# Designing a minibinder for a Streptomyces DUF2220 protein

The target is a DUF2220 domain-containing protein from an unclassified Streptomyces.

Target sequence: MAQLSCCAASVEPECVRLSNTVFVLENETTYLSLPPVRDAIAILGSGYAATLLRHLTWLNDVNLCYWGDIDTHGFAILDQVRAMFPHTTSLLMDRATLLAHESHWGEERTQARSGLTHLTPDEAQLDQDLRTGTYRRHLRLEQERISITAIRSIL

Starting binder: MKKEYSENIRVQLPENGEEIPLILFGGDEPESEEEEVEFLRALYRRMFPGMTDEEIDKAIEKIFEQ

Folding the sequences together gives this model.
């Protein structure tokens, strides 16, 4: 199975190299942990990421990957990005990643509003488990806490 | 592993003037300013197909002021 759908293509001679892979990141410094993608672009996804991103219509033509915290705010931002760009995939925001990093679990002081409608079934179930405290009350895993081993396994 | 070259730029949206930070990484360092400018022109044409060459040139000048 392909580990990363966001690989960049090589450029021909005399052509400027432009990545077909764009990462939307919740935190500015986490691009340093991304897989080695040739000529990649990362865009900082703040609380207004969905609003500003709609103006970048070229994102419809790229492999678009969102990576944020495993917490209700991270899923809320993913939901907003996917509402604008339905082909958006999530990176390392799954149950396996959460459970593999229990020693780094933290607390999301205030959870985001519910009612997200643009998550996959697996993403929605994980978001719901965070809200109901299935594993721990107000559980979060910050993307900065994810091990380099886990990041490399998706290459 | 990431490539050594990275560049942070701020891209101004033509519709409202708000800026979006972009991080370019994983590429080879450009060999000249001319090569870097040509890369940025291609990027802007992809991002904003409706921008004129004059608008793109002004946007690139602003990036070099950063």
């Amino acid at each position: 199975m392909a580990q990363l759908s966001c690989c960049a293509a090589s450029v021909e001679p005399e052509c400027v190299r432009l990545s077909n892979t764009v990462f939307v990141l919740e935190n500015e410094t986490t691009y340093l942990s991304l897989p080695p993608v040739r000529d990649a672009i990362a865009i900082l996804g703040s609380g207004y990421a969905a609003t500003l991103l709609r103006h970048l219509t070229w994102l419809n033509d790229v492999n678009l990957c969102y990576w944020g915290d495993i917490d209700t705010h991270g899923f809320a931002i993913l939901d907003q990005v996917r509402a604008m760009f339905p082909h958006t995939t999530s990176l390392l925001m799954d149950r396996a990643t959460l459970l593999a990093h229990e020693s780094h679990w933290g607390e999301e002081r205030t959870q985001a509003r519910s009612g997200l409608t643009h998550l996959t079934p697996d993403e929605a179930q994980l978001d719901q488990d965070l809200r109901t405290g299935t594993y721990r009350r107000h559980l979060r895993l910050e993307q900065e806490r994810i091990s380099i081993t886990a990041i490399r396994s998706i290459l | 592993m990431k490539k050594e070259y990275s560049e942070n730029i701020r891209v101004q949206l033509p519709e409202n003037g708000e800026e979006i930070p972009l991080i370019l990484f994983g590429g080879d360092e450009p060999e000249s300013e001319e090569e870097e400018v040509e890369f940025l022109r291609a990027l802007y044409r992809r991002m904003f197909p409706g921008m004129t060459d004059e608008e793109i040139d002004k946007a690139i000048e602003k990036i070099f002021e950063q």

Every structure and binding outcome here comes from computation rather than experimental measurement.

## 1. M1Y and E15P

Two binder loop residues change: M1 grazes target P36 and R152, and E15 rests against target H55. Is complex formation predicted to be favored or disfavored by M1Y with E15P?

Disfavored, so the starting design remains the current lead. The mutant has no reliable pose. Proline may distort its loop, but either substitution could be responsible.

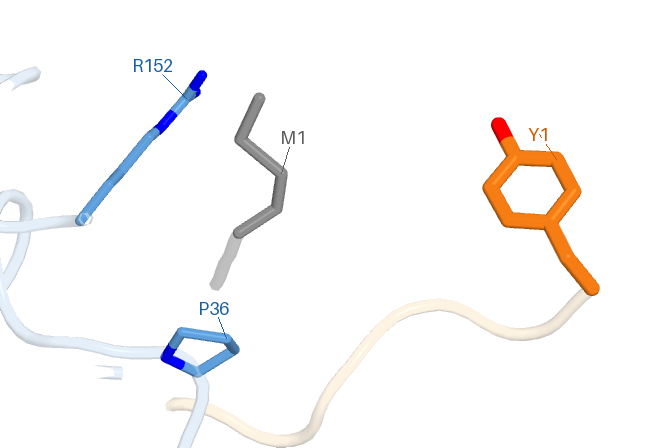
M1Y overlaid on the earlier pose near target P36 and R152, with the old side chain gray, the new one orange and target residues blue. Dashes in these pictures mark polar contacts in a single prediction; the text goes by what most predictions agree on, which may be fewer bonds.

## 2. L22M and F39R

L22, on the binder's second strand, contacts target I43, while F39, on its first helix, contacts target V16 and L18. True or false: L22M with F39R strengthens predicted binding.

True, and this mutant becomes the current lead. M22 reaches both target I41 and I43, while R39 makes no lasting contact. Binder F25 shifts toward target P36, away from F23 and I41. Flexible methionine may suit the two isoleucines, though its effect is not isolated.

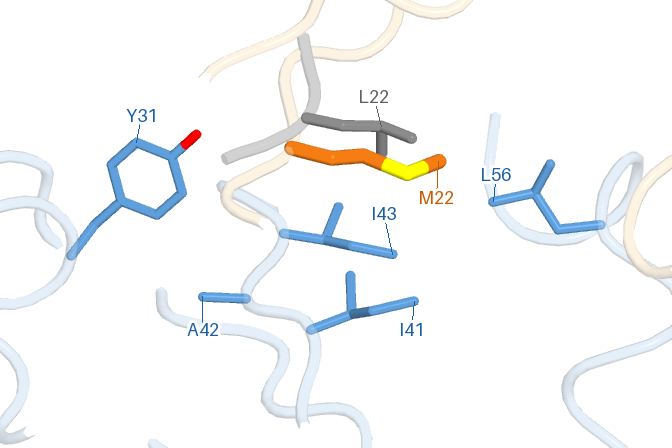
L22M among target Y31, I41, A42, I43 and L56.

## 3. I20S and I23Y

On the second strand, I20 lies against target L52 and L56. I23 touches target Y31 and pairs its backbone with target A42. Do I20S and I23Y make a better or a worse predicted binder?

A far worse one, with no dependable pose. Small, polar serine probably covers the leucines poorly, and tyrosine may crowd the strand pairing.

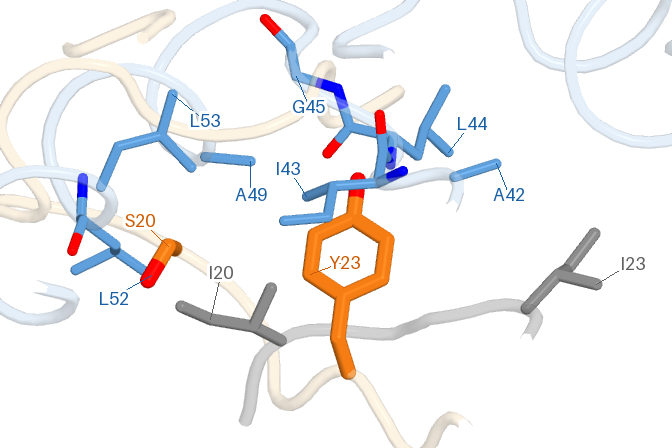
I20S and I23Y overlaid on the earlier pose near target A42, I43, L44 and L52.

## 4. G27D

G27, in the loop after that strand, only brushes target R38 and D39. Is G27D predicted to bind better, worse or the same as the current lead?

Better, and it is carried forward. D27 lies against target R38 and forms a salt bridge with it. That attraction apparently outweighs the nearby negative charge of target D39 and the loss of binder F25's backbone hydrogen bond to that residue.

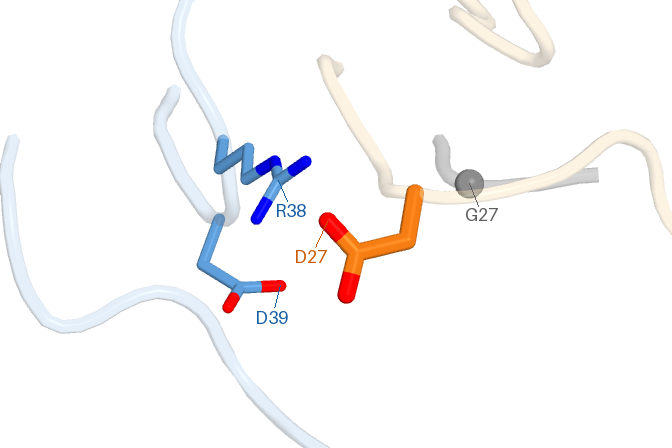
G27D beside target R38 and D39.

## 5. P21R and G26S

On the second strand, P21 contacts target Y31 and L44 and makes a backbone hydrogen bond with L44. G26 skims target D39. Do P21R and G26S favor or disfavor the modelled complex?

They favor it, and both join the current lead. R21 keeps proline's contacts and adds a salt bridge to target E28, while S26 still only skims D39. Binder L13 and F48 loosen from target L52 and L56. The charge pair may help, but the credit cannot be divided.

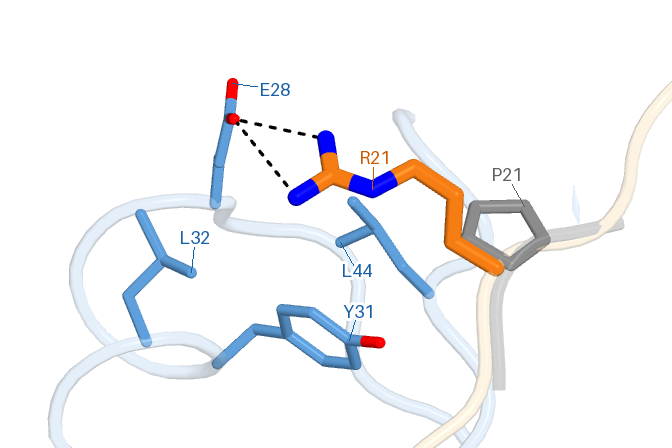
P21R with target E28, Y31, L32 and L44.

## 6. D27V and E38K

D27 holds the salt bridge to target R38, and E38, on the first helix, hardly touches target V16. True or false: D27V with E38K improves predicted binding.

False; it gets weaker. V27 still rests against target R38 but has no charge to offer, and K38 finds no stable partner. The lost salt bridge is the likeliest cause.

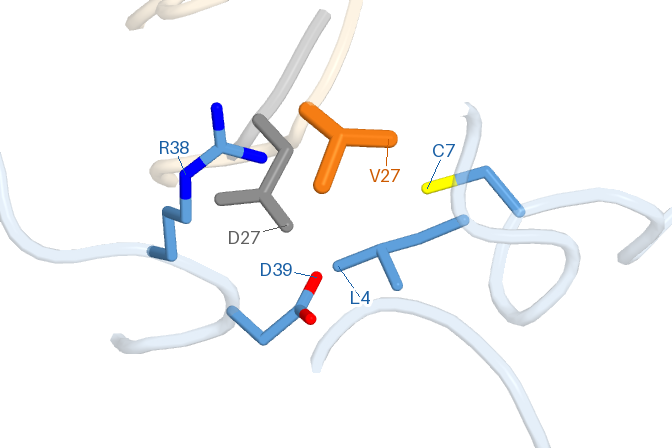
D27V near target R38 and D39.

## 7. R21I, F25A and F48K

R21 bridges to target E28. F25, further along the strand, nestles among target L34, P36, V37 and A40, and loop residue F48 grazes target L56. Would you expect R21I, F25A and F48K to give a better or a worse binder?

The prediction is far worse, and no pose can be trusted. Alanine probably leaves the hydrophobic patch unfilled, though the other substitutions may contribute.

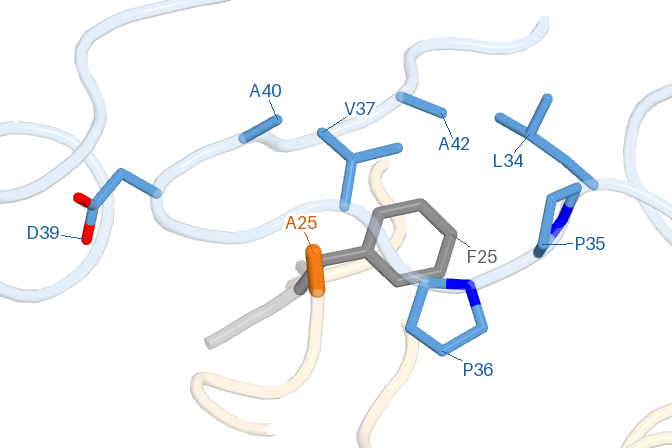
F25A facing target L34, P36, V37 and A40.

## 8. E38K and L43K

Both positions are on the first helix, where E38 brushes target V16 and L43 brushes target L18 and I41. Is the E38K and L43K mutant computed to be better, worse or the same?

Far worse, without a credible pose. Such light contacts explain little. K43 may bring charge into a nonpolar spot or unsettle the binder's own core.

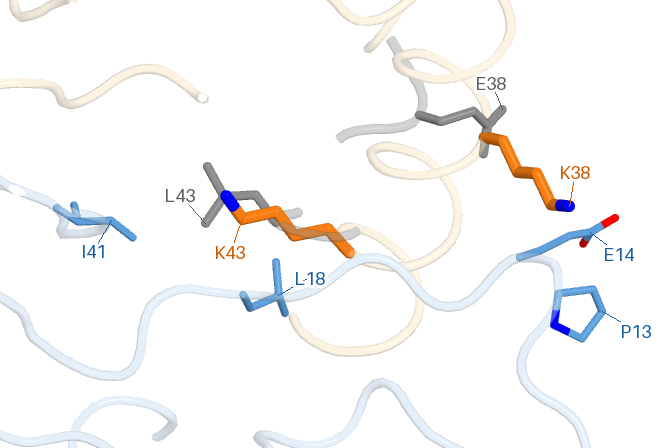
E38K and L43K overlaid on the earlier pose near target P13, E14, L18 and I41.

## 9. F25L and D27K

F25 covers the patch from target L34 to A40, and D27 pairs with target R38. Is predicted complex formation favored or disfavored by F25L with D27K?

Strongly disfavored. L25 keeps much of the patch and reaches target F23, I41 and A42, but K27 leaves R38 for target P36. Swapping an attractive charge for a repulsive one probably does the damage.

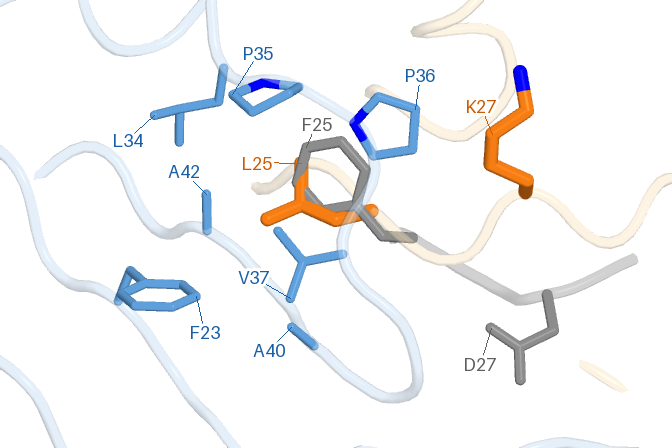
F25L and D27K with target F23, L34, P36, V37 and A40.

## 10. E7R, N8H and Q12E

On the first strand, E7 and Q12 have no consistent target contact, and N8 grazes target Y31. True or false: E7R, N8H and Q12E together strengthen modelled binding.

True, and all three enter the current lead. H8 lightly touches target Y31 and L32, while R7 and E12 stay unengaged. Elsewhere, binder S26 and R46 gain hydrogen bonds to target D39 and N20. The benefit may be indirect, as the substituted residues' contacts do not explain it.

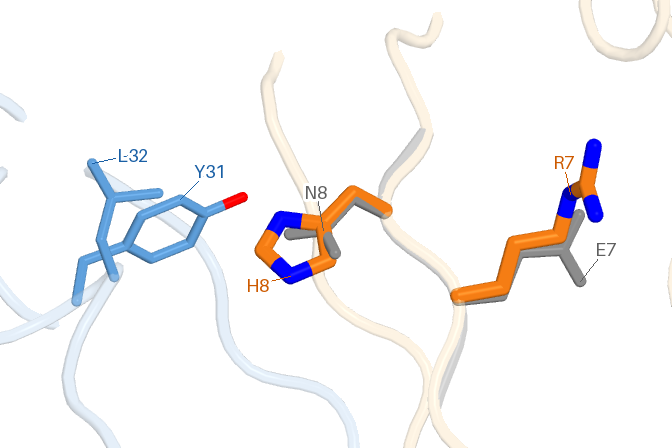
N8H and E7R near target Y31 and L32.

## 11. R21P and F25L

R21 contacts target E28, Y31 and L44, and F25 sits on target L34, P36, V37 and A40. Do R21P and F25L yield a better or a worse predicted binder?

Neither; it stays comparable, and the current lead stands. P21 loses the salt bridge and keeps only faint contacts, while L25 holds L34, P36 and A40. Leucine thus seems adequate and the E28 bridge dispensable, unless the substitutions offset each other.

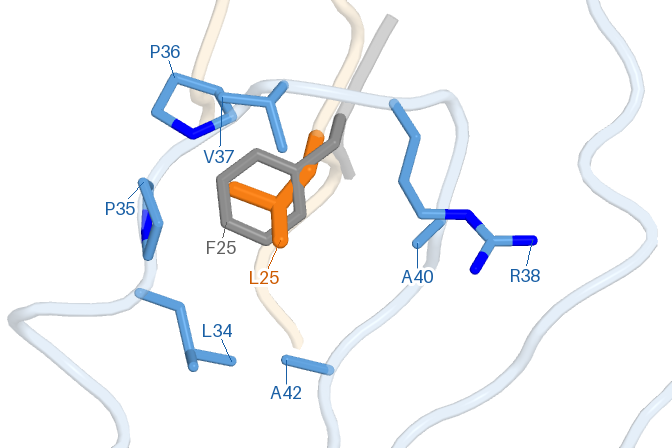
F25L against target L34, P36, V37 and A40.

## 12. I23W and F25M

I23 leans on target Y31, and F25 fills the neighboring hydrophobic patch. Is the I23W and F25M mutant expected to bind better, worse or the same?

Worse. W23 reaches target Y31 and L34, but M25 gives up L34 and P36. The bulky ring may intrude on space that residue 25 uses better.

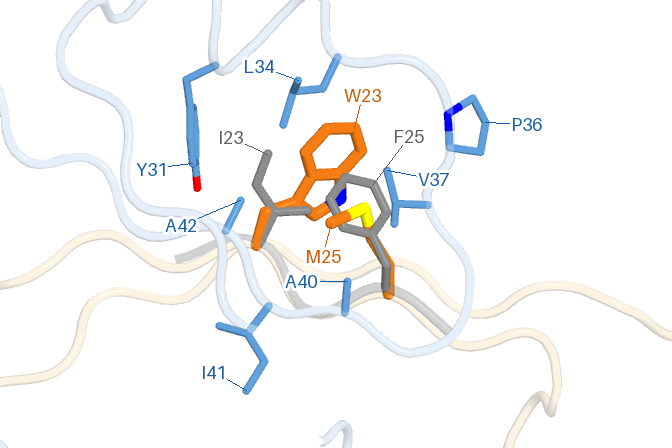
I23W and F25M with target Y31, L34, P36, V37 and A40.

## 13. I23Y, S26A and M47F

I23 touches target Y31, S26 hydrogen-bonds to target D39, and M47, on the first helix, rests on target W58. Do I23Y, S26A and M47F favor or disfavor the predicted complex?

They strongly disfavor it. Y23 reaches target L34 as binder F25 loses it, and F47 adds target I41. A26 has no hydroxyl for D39, and binder D27's backbone bond to D39 also goes. Crowding at position 23 and the lost bonds are both plausible causes.

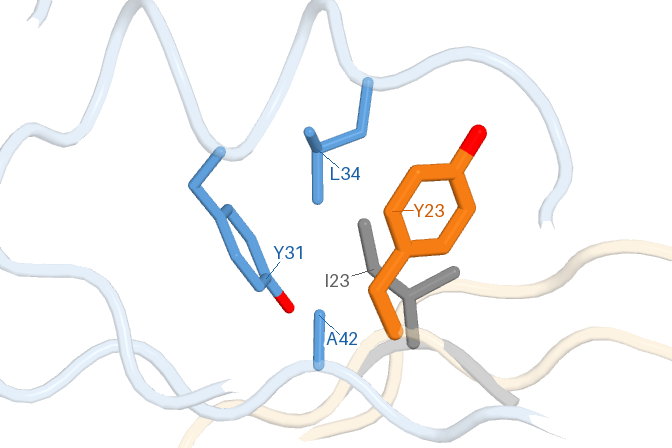
I23Y beside target Y31, L34 and A42.

## 14. I20V

I20 spans target L52 and L56. True or false: I20V strengthens computed binding.

False; it is essentially unchanged, and I20 stays. V20 keeps L52 but loses L56, and binder E15 gains a hydrogen bond to target H55. A slightly smaller hydrophobic side chain appears sufficient.

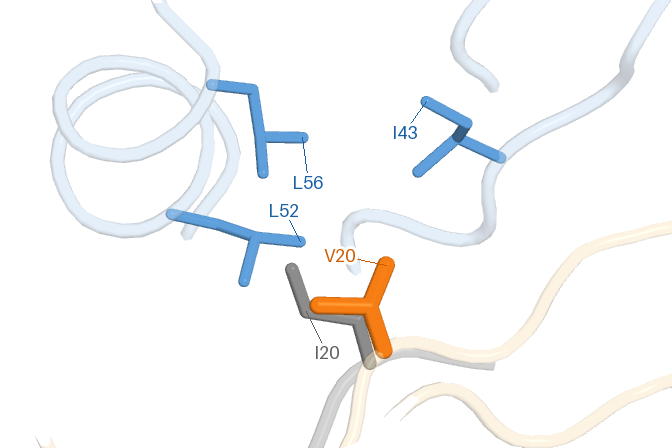
I20V near target I43, L52 and L56.

## 15. L24D, F25L and R46Y

Strand residue L24 lies on target I41, and F25 on the patch around target P36. Helix residue R46 contacts target L18 and hydrogen-bonds to target N20 and the S19 backbone. Do L24D, F25L and R46Y make the modelled binder better or worse?

Far worse. D24 scarcely touches I41, and Y46 trades arginine's contacts for target W58. L25 remains well packed and was tolerated in mutant 11, so suspicion falls on the charge beside I41 and the missing hydrogen bonds.

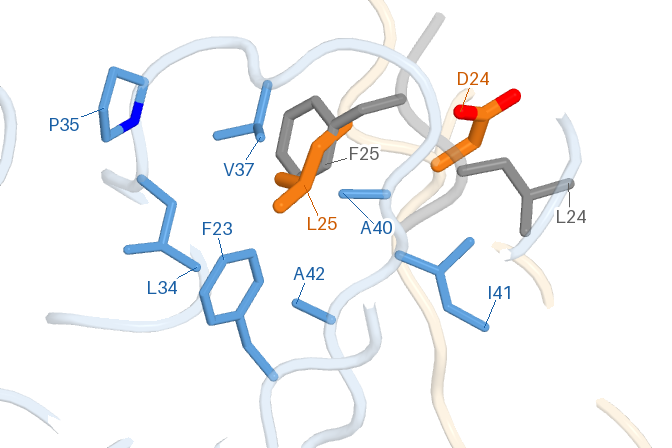
L24D and F25L with target F23, L34, V37, A40 and I41.

## 16. I20E, R21K and M47R

I20 covers target L52 and L56, R21 pairs with target E28, and M47 meets target W58. Is predicted binding better, worse or the same with I20E, R21K and M47R?

Far worse, and the pose is uncertain. Lysine preserves the charge at position 21, so the likelier problem is replacing two hydrophobic contacts with charged groups.

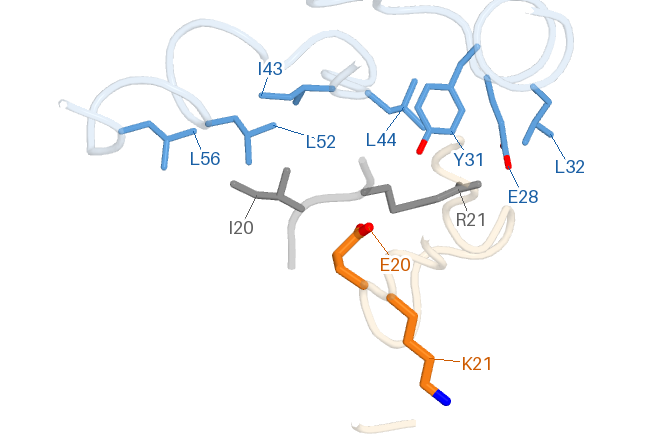
I20E and R21K overlaid on the earlier pose near target E28, Y31, L52 and L56.

## 17. F25V, S26E and D27N

F25 occupies the patch containing target L34, S26 bonds to target D39, and D27 bridges to target R38. Is the computed complex favored or disfavored by F25V, S26E and D27N?

Strongly disfavored. V25 loses L34, E26 has no firm contact, and N27 only grazes R38. Each may cost something: valine is short, glutamate shares the charge of D39, and asparagine cannot form a salt bridge.

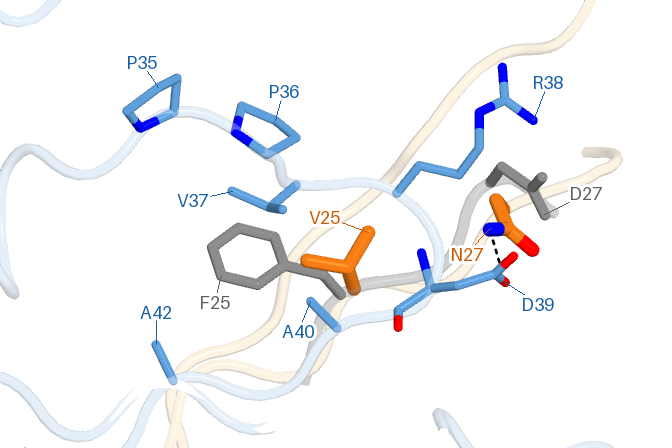
F25V and D27N near target P36, V37, R38, D39 and A40.

## 18. E38M

Binder E38 makes only glancing contact with target V16. True or false: E38M improves predicted binding.

False; it is about the same, and E38 stays. M38 touches V16 just as lightly, probably too peripherally for added hydrophobicity to matter.

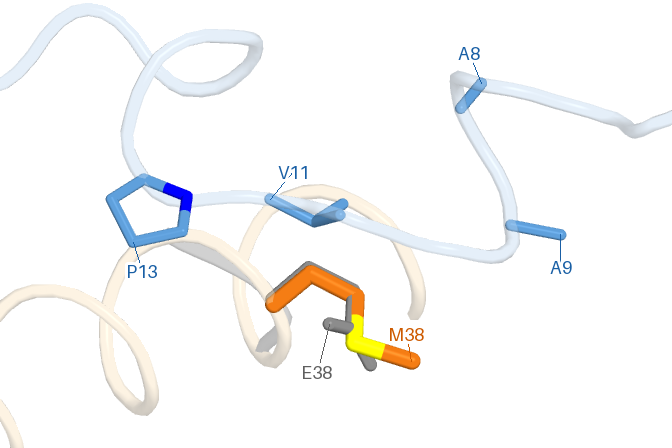
E38M near target A8, A9, V11 and P13.

## What the target wants from a binder

The best design is mutant 10, carrying E7R, N8H, Q12E, P21R, L22M, G26S, G27D and F39R. It has a confidently modelled interface and is predicted to bind far better than the starting design.

Final binder: MKKEYSRHIRVELPENGEEIRMILFSDDEPESEEEEVERLRALYRRMFPGMTDEEIDKAIEKIFEQ

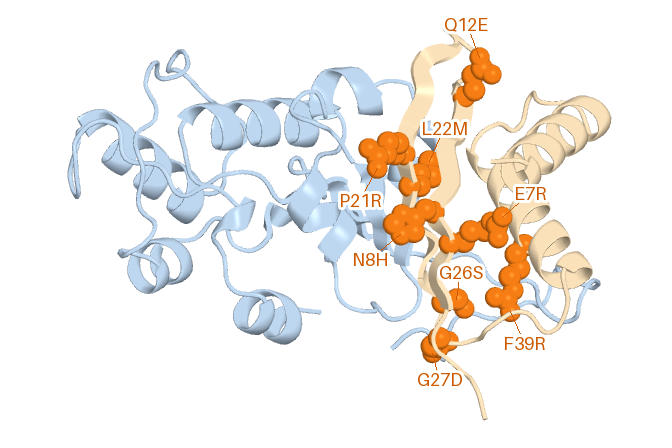
The final complex, with the target pale blue, the binder pale orange and the side chains that differ from the start as orange spheres.

The predictions favor a binder strand whose residues 21, 23 and 25 pair backbones with target L44, A42 and A40. Its main side chains are hydrophobic: isoleucine or valine at 20 against target L52, methionine at 22 and leucine at 24 against target I41, isoleucine at 23 against target Y31, and phenylalanine or perhaps leucine at 25 between target L34 and A40.

Among polar contacts, aspartate at 27 facing target R38 has the clearest support. Serine at 26 suits target D39, while arginine at 21 pairs with target E28 but seems optional. On the helix, the favored design has R46 bonding to target S19 and N20, and M47 on target W58.

The predictions argue against removing or reversing the charge at 27, large aromatics at 23, small residues at 25, and polar or charged replacements at 20, 24, 43 and 47. These warnings come from combined substitutions, so each one's individual cost is uncertain.